User: The target is the HI0074 family nucleotidyltransferase substrate-binding subunit from a Bdellovibrionales bacterium.

Target sequence: MAKVSLIEYEKALSTLNESLELYRNSGSGSVEQRAFRDTCIQRFEFCVELAWKVSKKVMGTGSTAPKMVIREMAQNNFIDNPQLWLSFVDARNKSSHTYDEDIAAEVFTVVKMFPQEGVRLLESLKAR

Starting minibinder: HMTPIEQIERLLRQIEVTIEIIIYLIKQLIRVLRRRRRNGPSPADDEEAAEIRAEIRAEIAEIIELEAQVEELIAELQ

Predicted structure:
Amino acid sequence: MAKVSLIEYEKALSTLNESLELYRNSGSGSVEQRAFRDTCIQRFEFCVELAWKVSKKVMGTGSTAPKMVIREMAQNNFIDNPQLWLSFVDARNKSSHTYDEDIAAEVFTVVKMFPQEGVRLLESLKAR
Amino acid sequence: HMTPIEQIERLLRQIEVTIEIIIYLIKQLIRVLRRRRRNGPSPADDEEAAEIRAEIRAEIAEIIELEAQVEELIAELQ
């Protein structure tokens, strides 16, 4: 039986890291920096979606709600910080339903925390 | 496959995760209540707070259920 492919999730992490690097190298307060921030948020949303969906496949669970899958990821020791992962799901939901500057800034603080946790999840999934 | 001891360990992990979820939910409730204090009453904030409180109650009920299952397994070992 073939293992669940992690290639799409790994590529999503890489593209998110690329946009975060562009953000960090752009001028503070510039139009370019705001555009890179918005790109980071968009790529983060995709990463969060892929993270729980690929974890669902690896675990073989029938759960369809993202937060239920996060609970199961923690219960099965794929992640060790369920609170942070719940905040990732909430941030994705905020950004995909409404966009305003205050929400974008709030979401971006969470986006910056995702790469480390996202890579830890990738490593856990590869070990299984 | 699992021994009774392994089943208890799995249930304790589930309790731990449920507690983490409750802590997160309490933090979110506090955030909503602080926003309501800053901005004044809002039907959206009131609805969000009510949903969070309902979620916390459901998680507490889950802990009670998990504890009962642990007690059953402990009794089987005796």

Model: All structures and outcomes here come from computational predictions assessed at the binding interface, not from measurements.

User: What does I23L/K27R do in the binder's first helix?

Model: Ile23 rests against target Gln83, and Lys27 hydrogen-bonds to it. The predicted effect is negative. Arg27 keeps the bond, but Leu23 only grazes Gln83, so looser packing may be the cost.

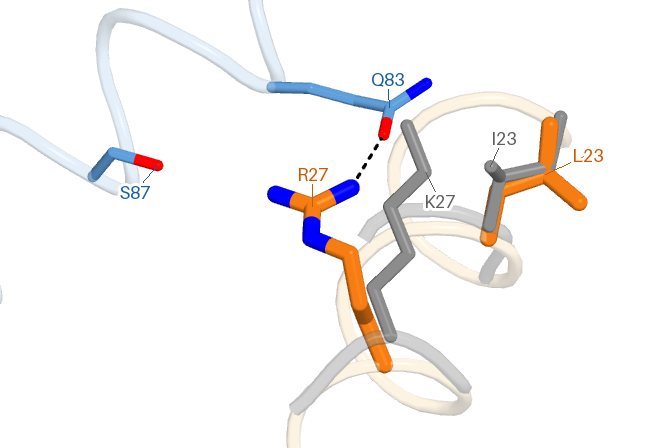
I23L/K27R near target Gln83 and Ser87, with old side chains gray, new ones orange and target residues blue. Each close-up shows one of several predicted models, with close polar atoms joined by dashes; some don't hold up in repeat predictions, and the text doesn't count them.

User: What about I23V/E59S?

Model: Ile23 contacts target Gln83, while Glu59, on the binder's second helix, forms a salt bridge with target Arg71. This design is predicted to bind far worse, with no reliable placement. Serine cannot form that bridge, and the smaller valine may also contribute.

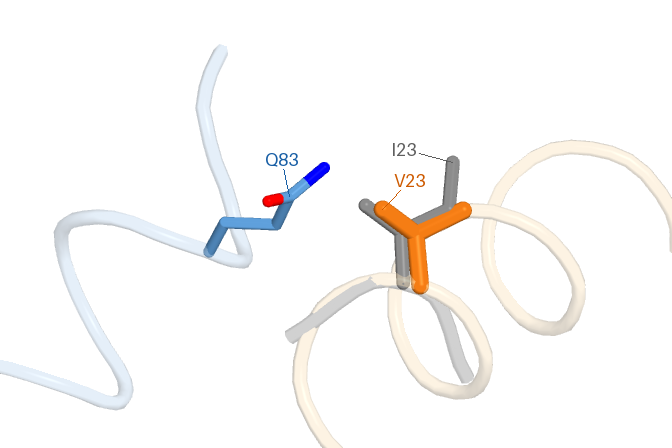
I23V beside target Gln83.

User: And Q14N/E20Q, in the first helix?

Model: Gln14 lies against target Gln75; Glu20 touches target Pro82 and hydrogen-bonds to Gln83. Predicted affinity increases, making this the parent sequence. Both new residues keep the packing, though Gln20 lacks the bond. Binder Tyr24 gains a hydrogen bond to target Lys67, and binder Arg31 no longer sits near the like-charged target Lys94, while some packing is lost elsewhere. Removing a negative charge near target Asp80 may help, but neither change is tested alone.

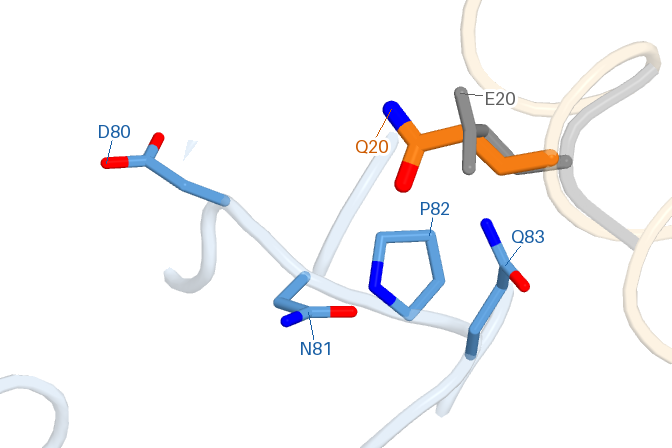
E20Q with target Asp80, Pro82 and Gln83.

User: From that parent sequence, how does I21S/Y24K fare?

Model: In mid-helix, Ile21 leans on target Arg71. Tyr24 hydrogen-bonds to target Lys67 and Asp90 and lies across Gln83, Leu86 and Asp90. The design is far inferior by the score, and its binding mode is uncertain. Losing both hydrophobic side chains probably removes important packing.

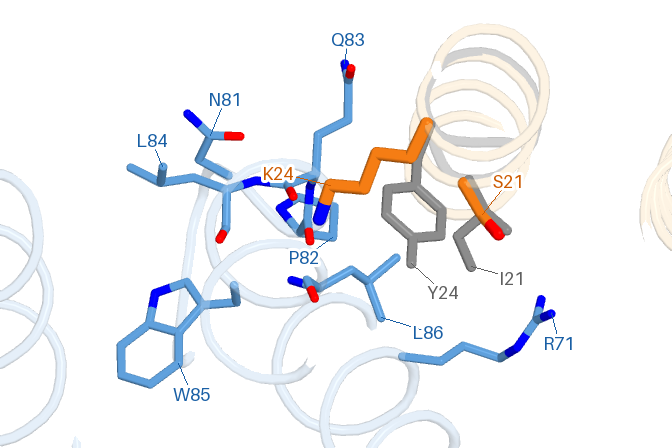
I21S/Y24K overlaid on the parent pose, near target Arg71, Gln83 and Leu86.

User: What happens with R13Q/N14F?

Model: Arg13 hydrogen-bonds to target Asn77 and the backbone of Ala74 and Ile79; both binder residues touch target Gln75. Predicted affinity decreases sharply, and no dependable complex emerges. Glutamine may be too short to reproduce arginine's bonds, or phenylalanine may crowd the site.

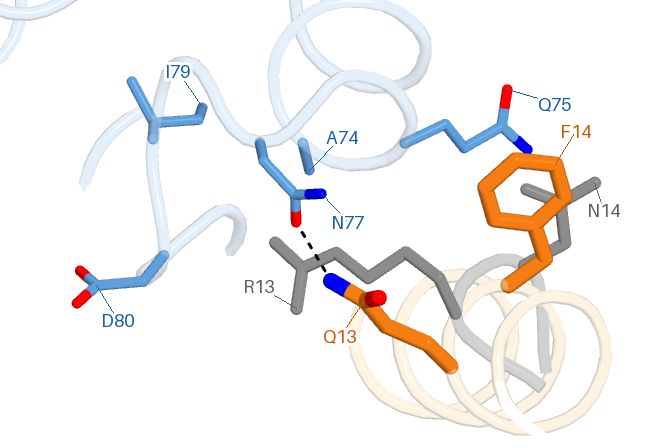
R13Q/N14F with target Ala74, Gln75, Asn77 and Ile79.

User: How about Q28L/E59L, one change in each helix?

Model: Gln28 only brushes target Asp90, and Glu59 pairs with target Arg71. The predicted effect is strongly negative. Both leucines make minimal contact, and the salt bridge disappears, as does Tyr24's bond to target Lys67. New contacts elsewhere, including a hydrogen bond from binder Thr18 to Arg71, apparently cannot compensate.

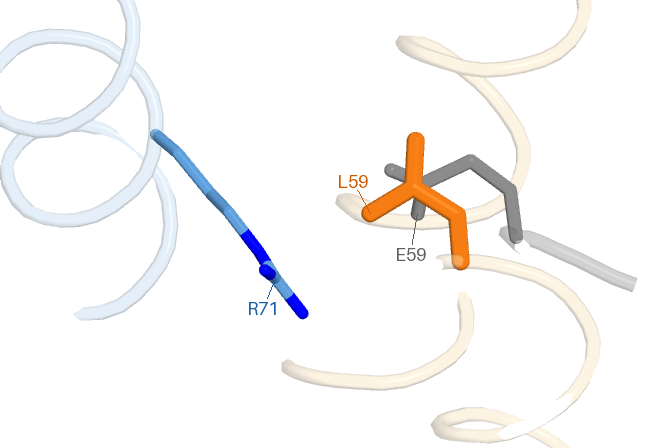
E59L beside target Arg71.

User: What does R13L/V17I do?

Model: Arg13 bonds to the target around the Asn77 loop, and Val17, one helical turn along, sits against target Ala74 and Gln75. The design is predicted to bind much worse. Ile17 keeps valine's contacts, but Leu13 has no side-chain hydrogen-bond donor, a likely cause. Tyr24 also loses its bond to target Lys67.

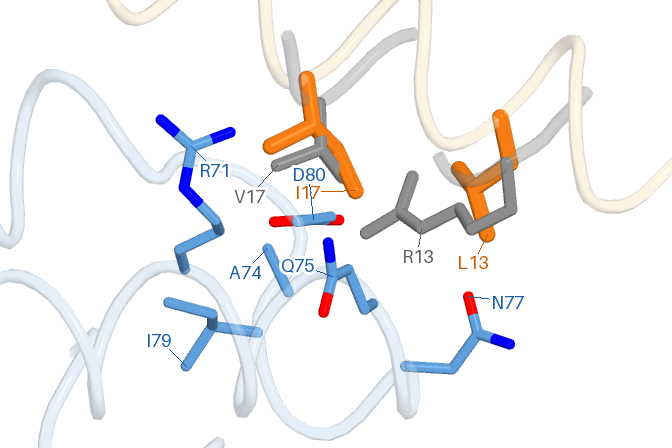
R13L/V17I with target Ala74, Gln75, Asn77 and Ile79.

User: And Q20Y/Y24S?

Model: Gln20 touches target Pro82, and Tyr24 links target Lys67 and Asp90. Predicted affinity decreases greatly. The binder cannot be placed with confidence, plausibly because serine lacks the ring's reach and surface, and a tyrosine one turn earlier is no substitute.

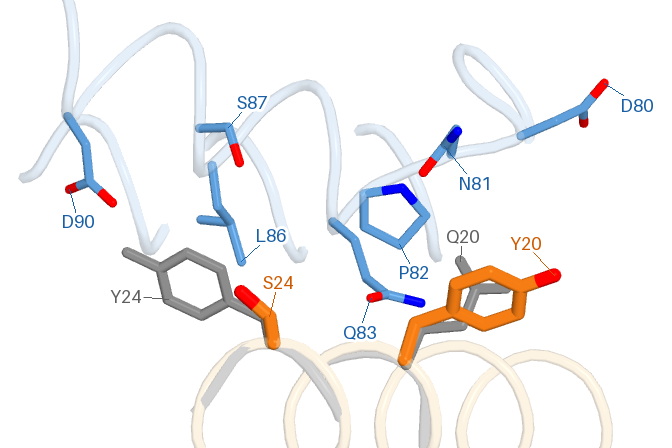
Q20Y/Y24S overlaid on the parent pose, near target Pro82, Leu86 and Asp90.

User: What about Q20S/E59Y?

Model: Gln20 meets target Pro82, and Glu59 balances the charge of target Arg71. By the score, this design is far inferior. Ser20 hydrogen-bonds to target Gln83 and Tyr59 lies against Arg71, but the salt bridge and Tyr24's bond to target Lys67 are gone. Packing seems a poor replacement for charge pairing here.

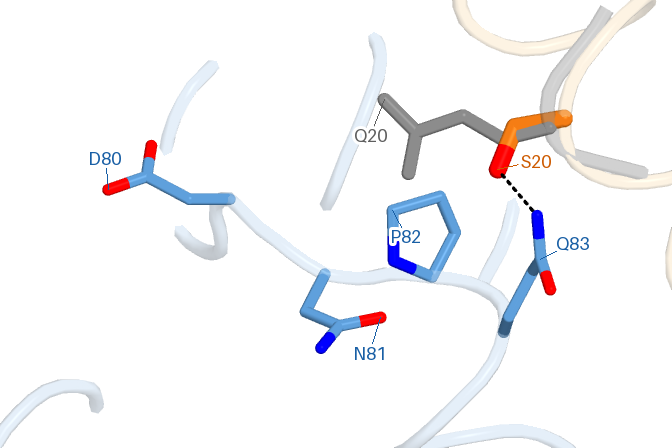
Q20S with target Pro82 and Gln83.

User: How does R13N/Y24N compare?

Model: Arg13 bonds around target Asn77, and Tyr24 to target Lys67 and Asp90. The predicted effect is large and negative, leaving no trustworthy pose. Asparagine is probably too short to rebuild either set of bonds.

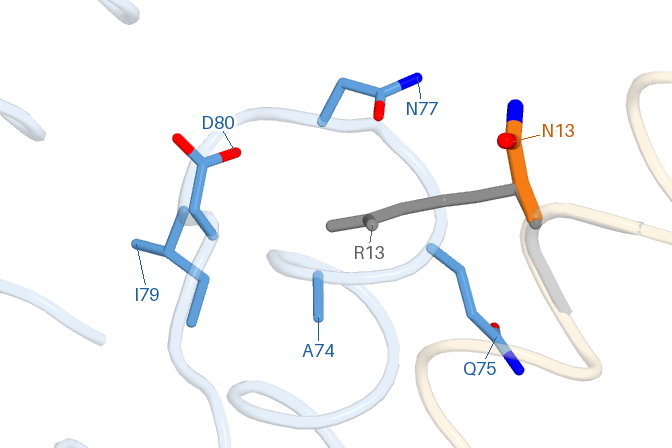
R13N overlaid on the parent pose, near target Ala74, Asn77 and Ile79.

User: What comes of R10K/V17L?

Model: Arg10, early in the first helix, skims target Asn76, while Val17 fits against target Ala74 and Gln75. Much worse binding is predicted, with the arrangement unresolved. Lysine preserves the charge, so leucine's different shape is the likelier culprit, though this pair cannot establish that.

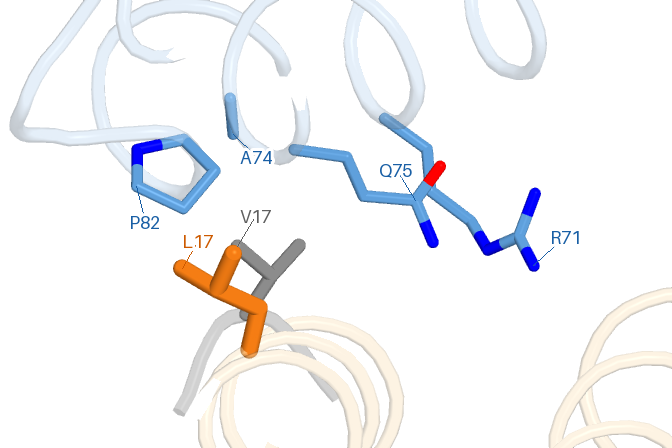
V17L with target Arg71, Ala74 and Gln75.

User: And V17A/I23L?

Model: Val17 contacts target Ala74 and Gln75, and Ile23 contacts target Gln83. Predicted affinity decreases steeply, without a credible docking position. Leu23 still allowed a pose when paired with Arg27, which suggests that alanine leaves too little packing at position 17.

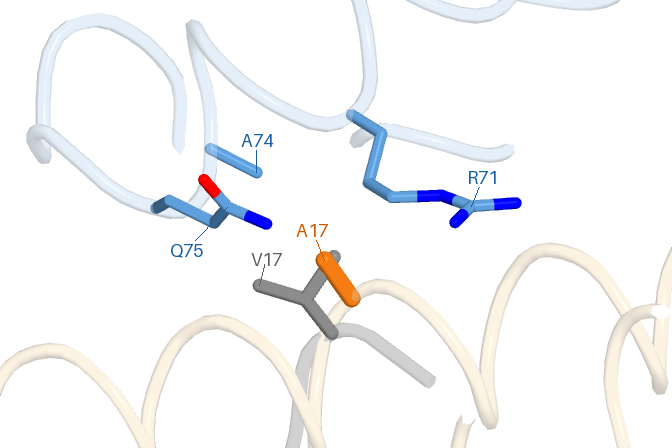
V17A with target Arg71, Ala74 and Gln75.

User: What does V17R/Y24R give?

Model: Val17 sits by target Ala74, and Tyr24 covers target Leu86 while bonding to Lys67 and Asp90. The design is far inferior by the score, and its contacts cannot be read reliably. The long, positive arginines may fit poorly near target Lys67 and Arg71.

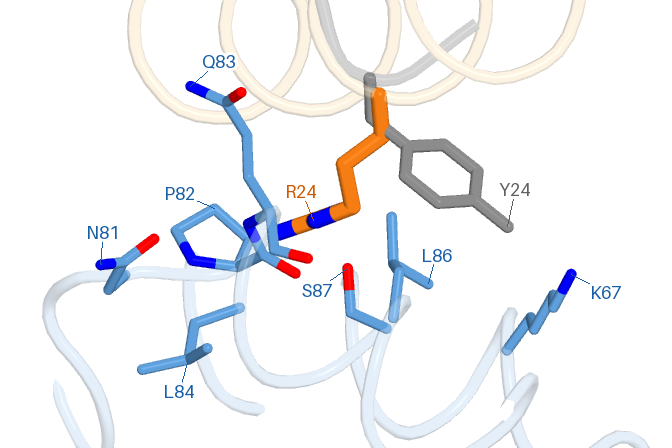
Y24R overlaid on the parent pose, near target Lys67, Gln83 and Leu86.

User: How about R10W/K27E?

Model: Arg10 lightly touches target Asn76, and Lys27 donates a hydrogen bond to target Gln83. The predicted effect is strongly negative. Trp10 merely grazes target Gln75 and Asn76, Glu27 makes no bond to Gln83, and Tyr24's bond to target Lys67 is lost. The missing bonds may explain the drop.

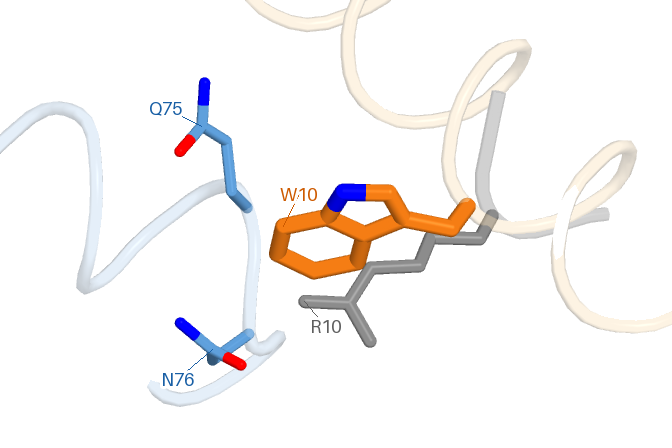
R10W beside target Gln75 and Asn76.

User: What happens with Y24H/K27N?

Model: Both original residues contact target Gln83, and Tyr24 also reaches target Lys67, Leu86 and Asp90. This design is predicted to bind far worse and has no well-defined pose. Histidine is aromatic but probably cannot match the reach of tyrosine's hydroxyl, and Asn27 may fall short too.

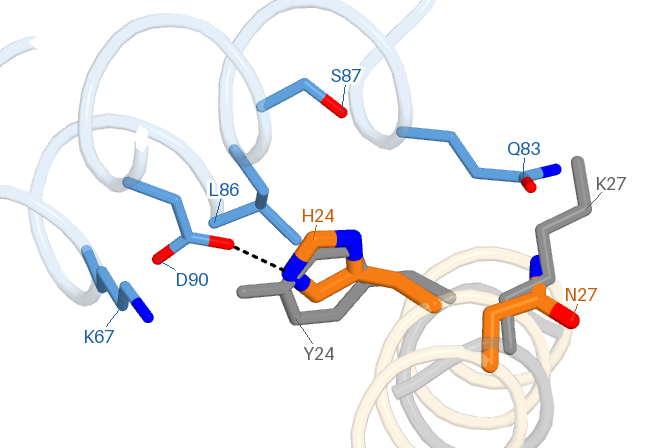
Y24H/K27N with target Lys67, Gln83, Leu86 and Asp90.

User: And T18W/I23S?

Model: Thr18, in the first helix, has marginal contact with target Arg71, and Ile23 rests on target Gln83. There is a large decrease in predicted affinity. With no reliable structure, crowding by tryptophan and lost packing from serine are only possibilities.

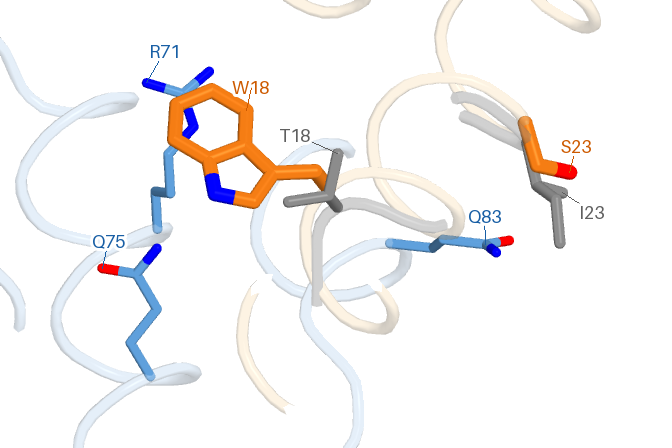
T18W/I23S with target Arg71, Gln75 and Gln83.

User: What about R10Q/Q28K?

Model: Arg10 and Gln28 make only glancing contact with target Asn76 and Asp90, respectively. The design is predicted to bind better and becomes the parent sequence. Gln10 hydrogen-bonds to the backbone of target Gln75, and Lys28 forms a salt bridge with Asp90, despite the nearby positive charge of target Lys67. Binder Gln20 also gains a bond to target Gln83. Turning loose edge contacts into specific polar ones probably helps, though the credit cannot be divided.

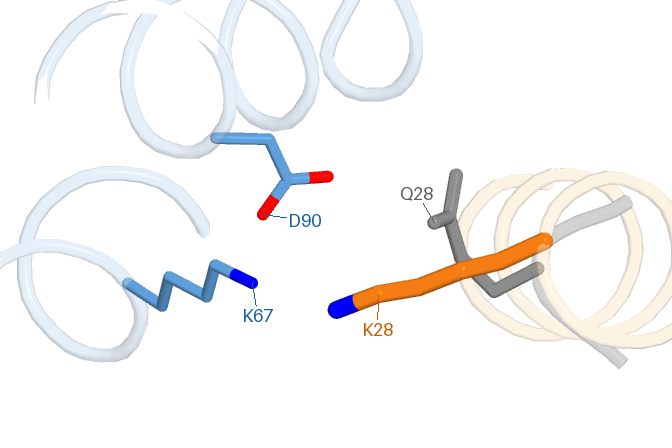
Q28K with target Lys67 and Asp90.

User: From that parent sequence, what does I23K/E59D do?

Model: Ile23 lies against target Gln83, and Glu59 pairs with target Arg71. The result is far inferior by the score. Asp59 keeps the salt bridge, but Lys23 hardly meets Gln83, and Tyr24 loses its bond to target Lys67. Both losses may matter.

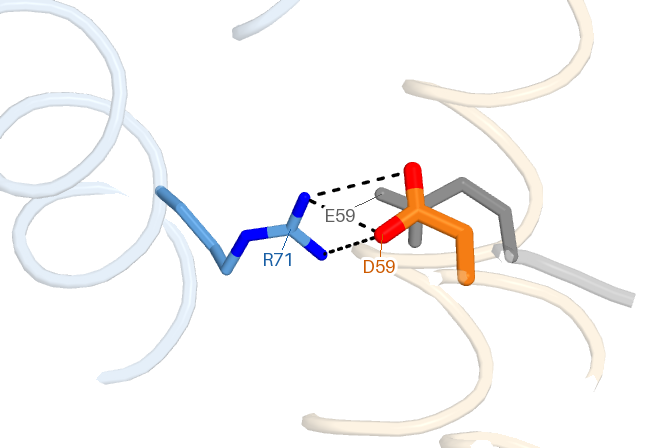
E59D beside target Arg71.

User: And K27R/E59D?

Model: Lys27 bonds to target Gln83, and Glu59 bridges to target Arg71. Predicted affinity decreases. Both interactions survive, but binder Gln20 loses its bond to Gln83, so side-chain geometry may matter as well as charge. The milder drop hints that Lys23 contributes to the previous design's larger one.

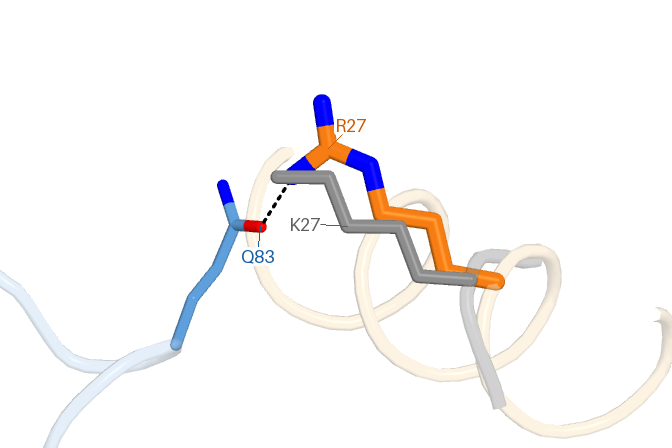
K27R beside target Gln83.

User: Which design comes out best, and what does this target want from a binder?

Model: The best carries R10Q/Q14N/E20Q/Q28K. It is predicted to bind far better than the starting design, with a confidently modelled interface.

Its sequence: HMTPIEQIEQLLRNIEVTIQIIIYLIKKLIRVLRRRRRNGPSPADDEEAAEIRAEIRAEIAEIIELEAQVEELIAELQ

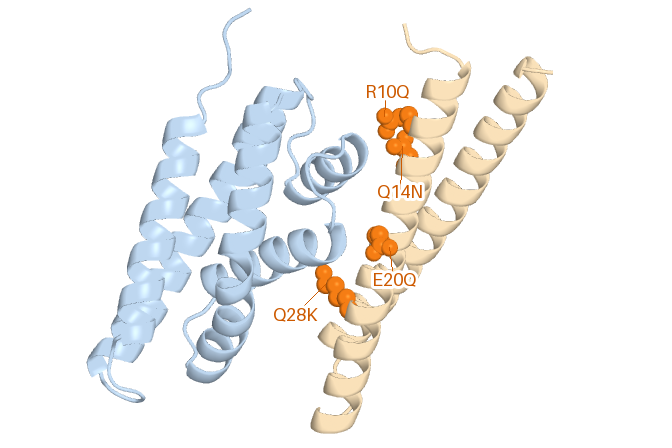
The whole final complex, with the target pale blue, the binder pale orange and side chains that differ from the start as orange spheres.

The predictions favor a first helix that presents arginine at 13 to the target's Asn77 loop, and tyrosine at 24 to cover target Leu86 and bond with Lys67 and Asp90. Between them, they favor branched hydrophobic residues: Val17 against target Ala74 and Gln75, Ile21 against target Arg71, and Ile23 against target Gln83.

Around this core, the preferred binder has neutral amides at 10, 14 and 20, and lysines at 27 and 28 for target Gln83 and Asp90. Its second helix supplies glutamate at 59 for target Arg71.

Because the changes come in pairs, each single-position preference is an inference. Within that limit, the predictions argue against replacing binder Arg13 or Tyr24, resizing Val17, giving up the isoleucines' packing or Lys27's hydrogen bond, and removing the negative charge at 59.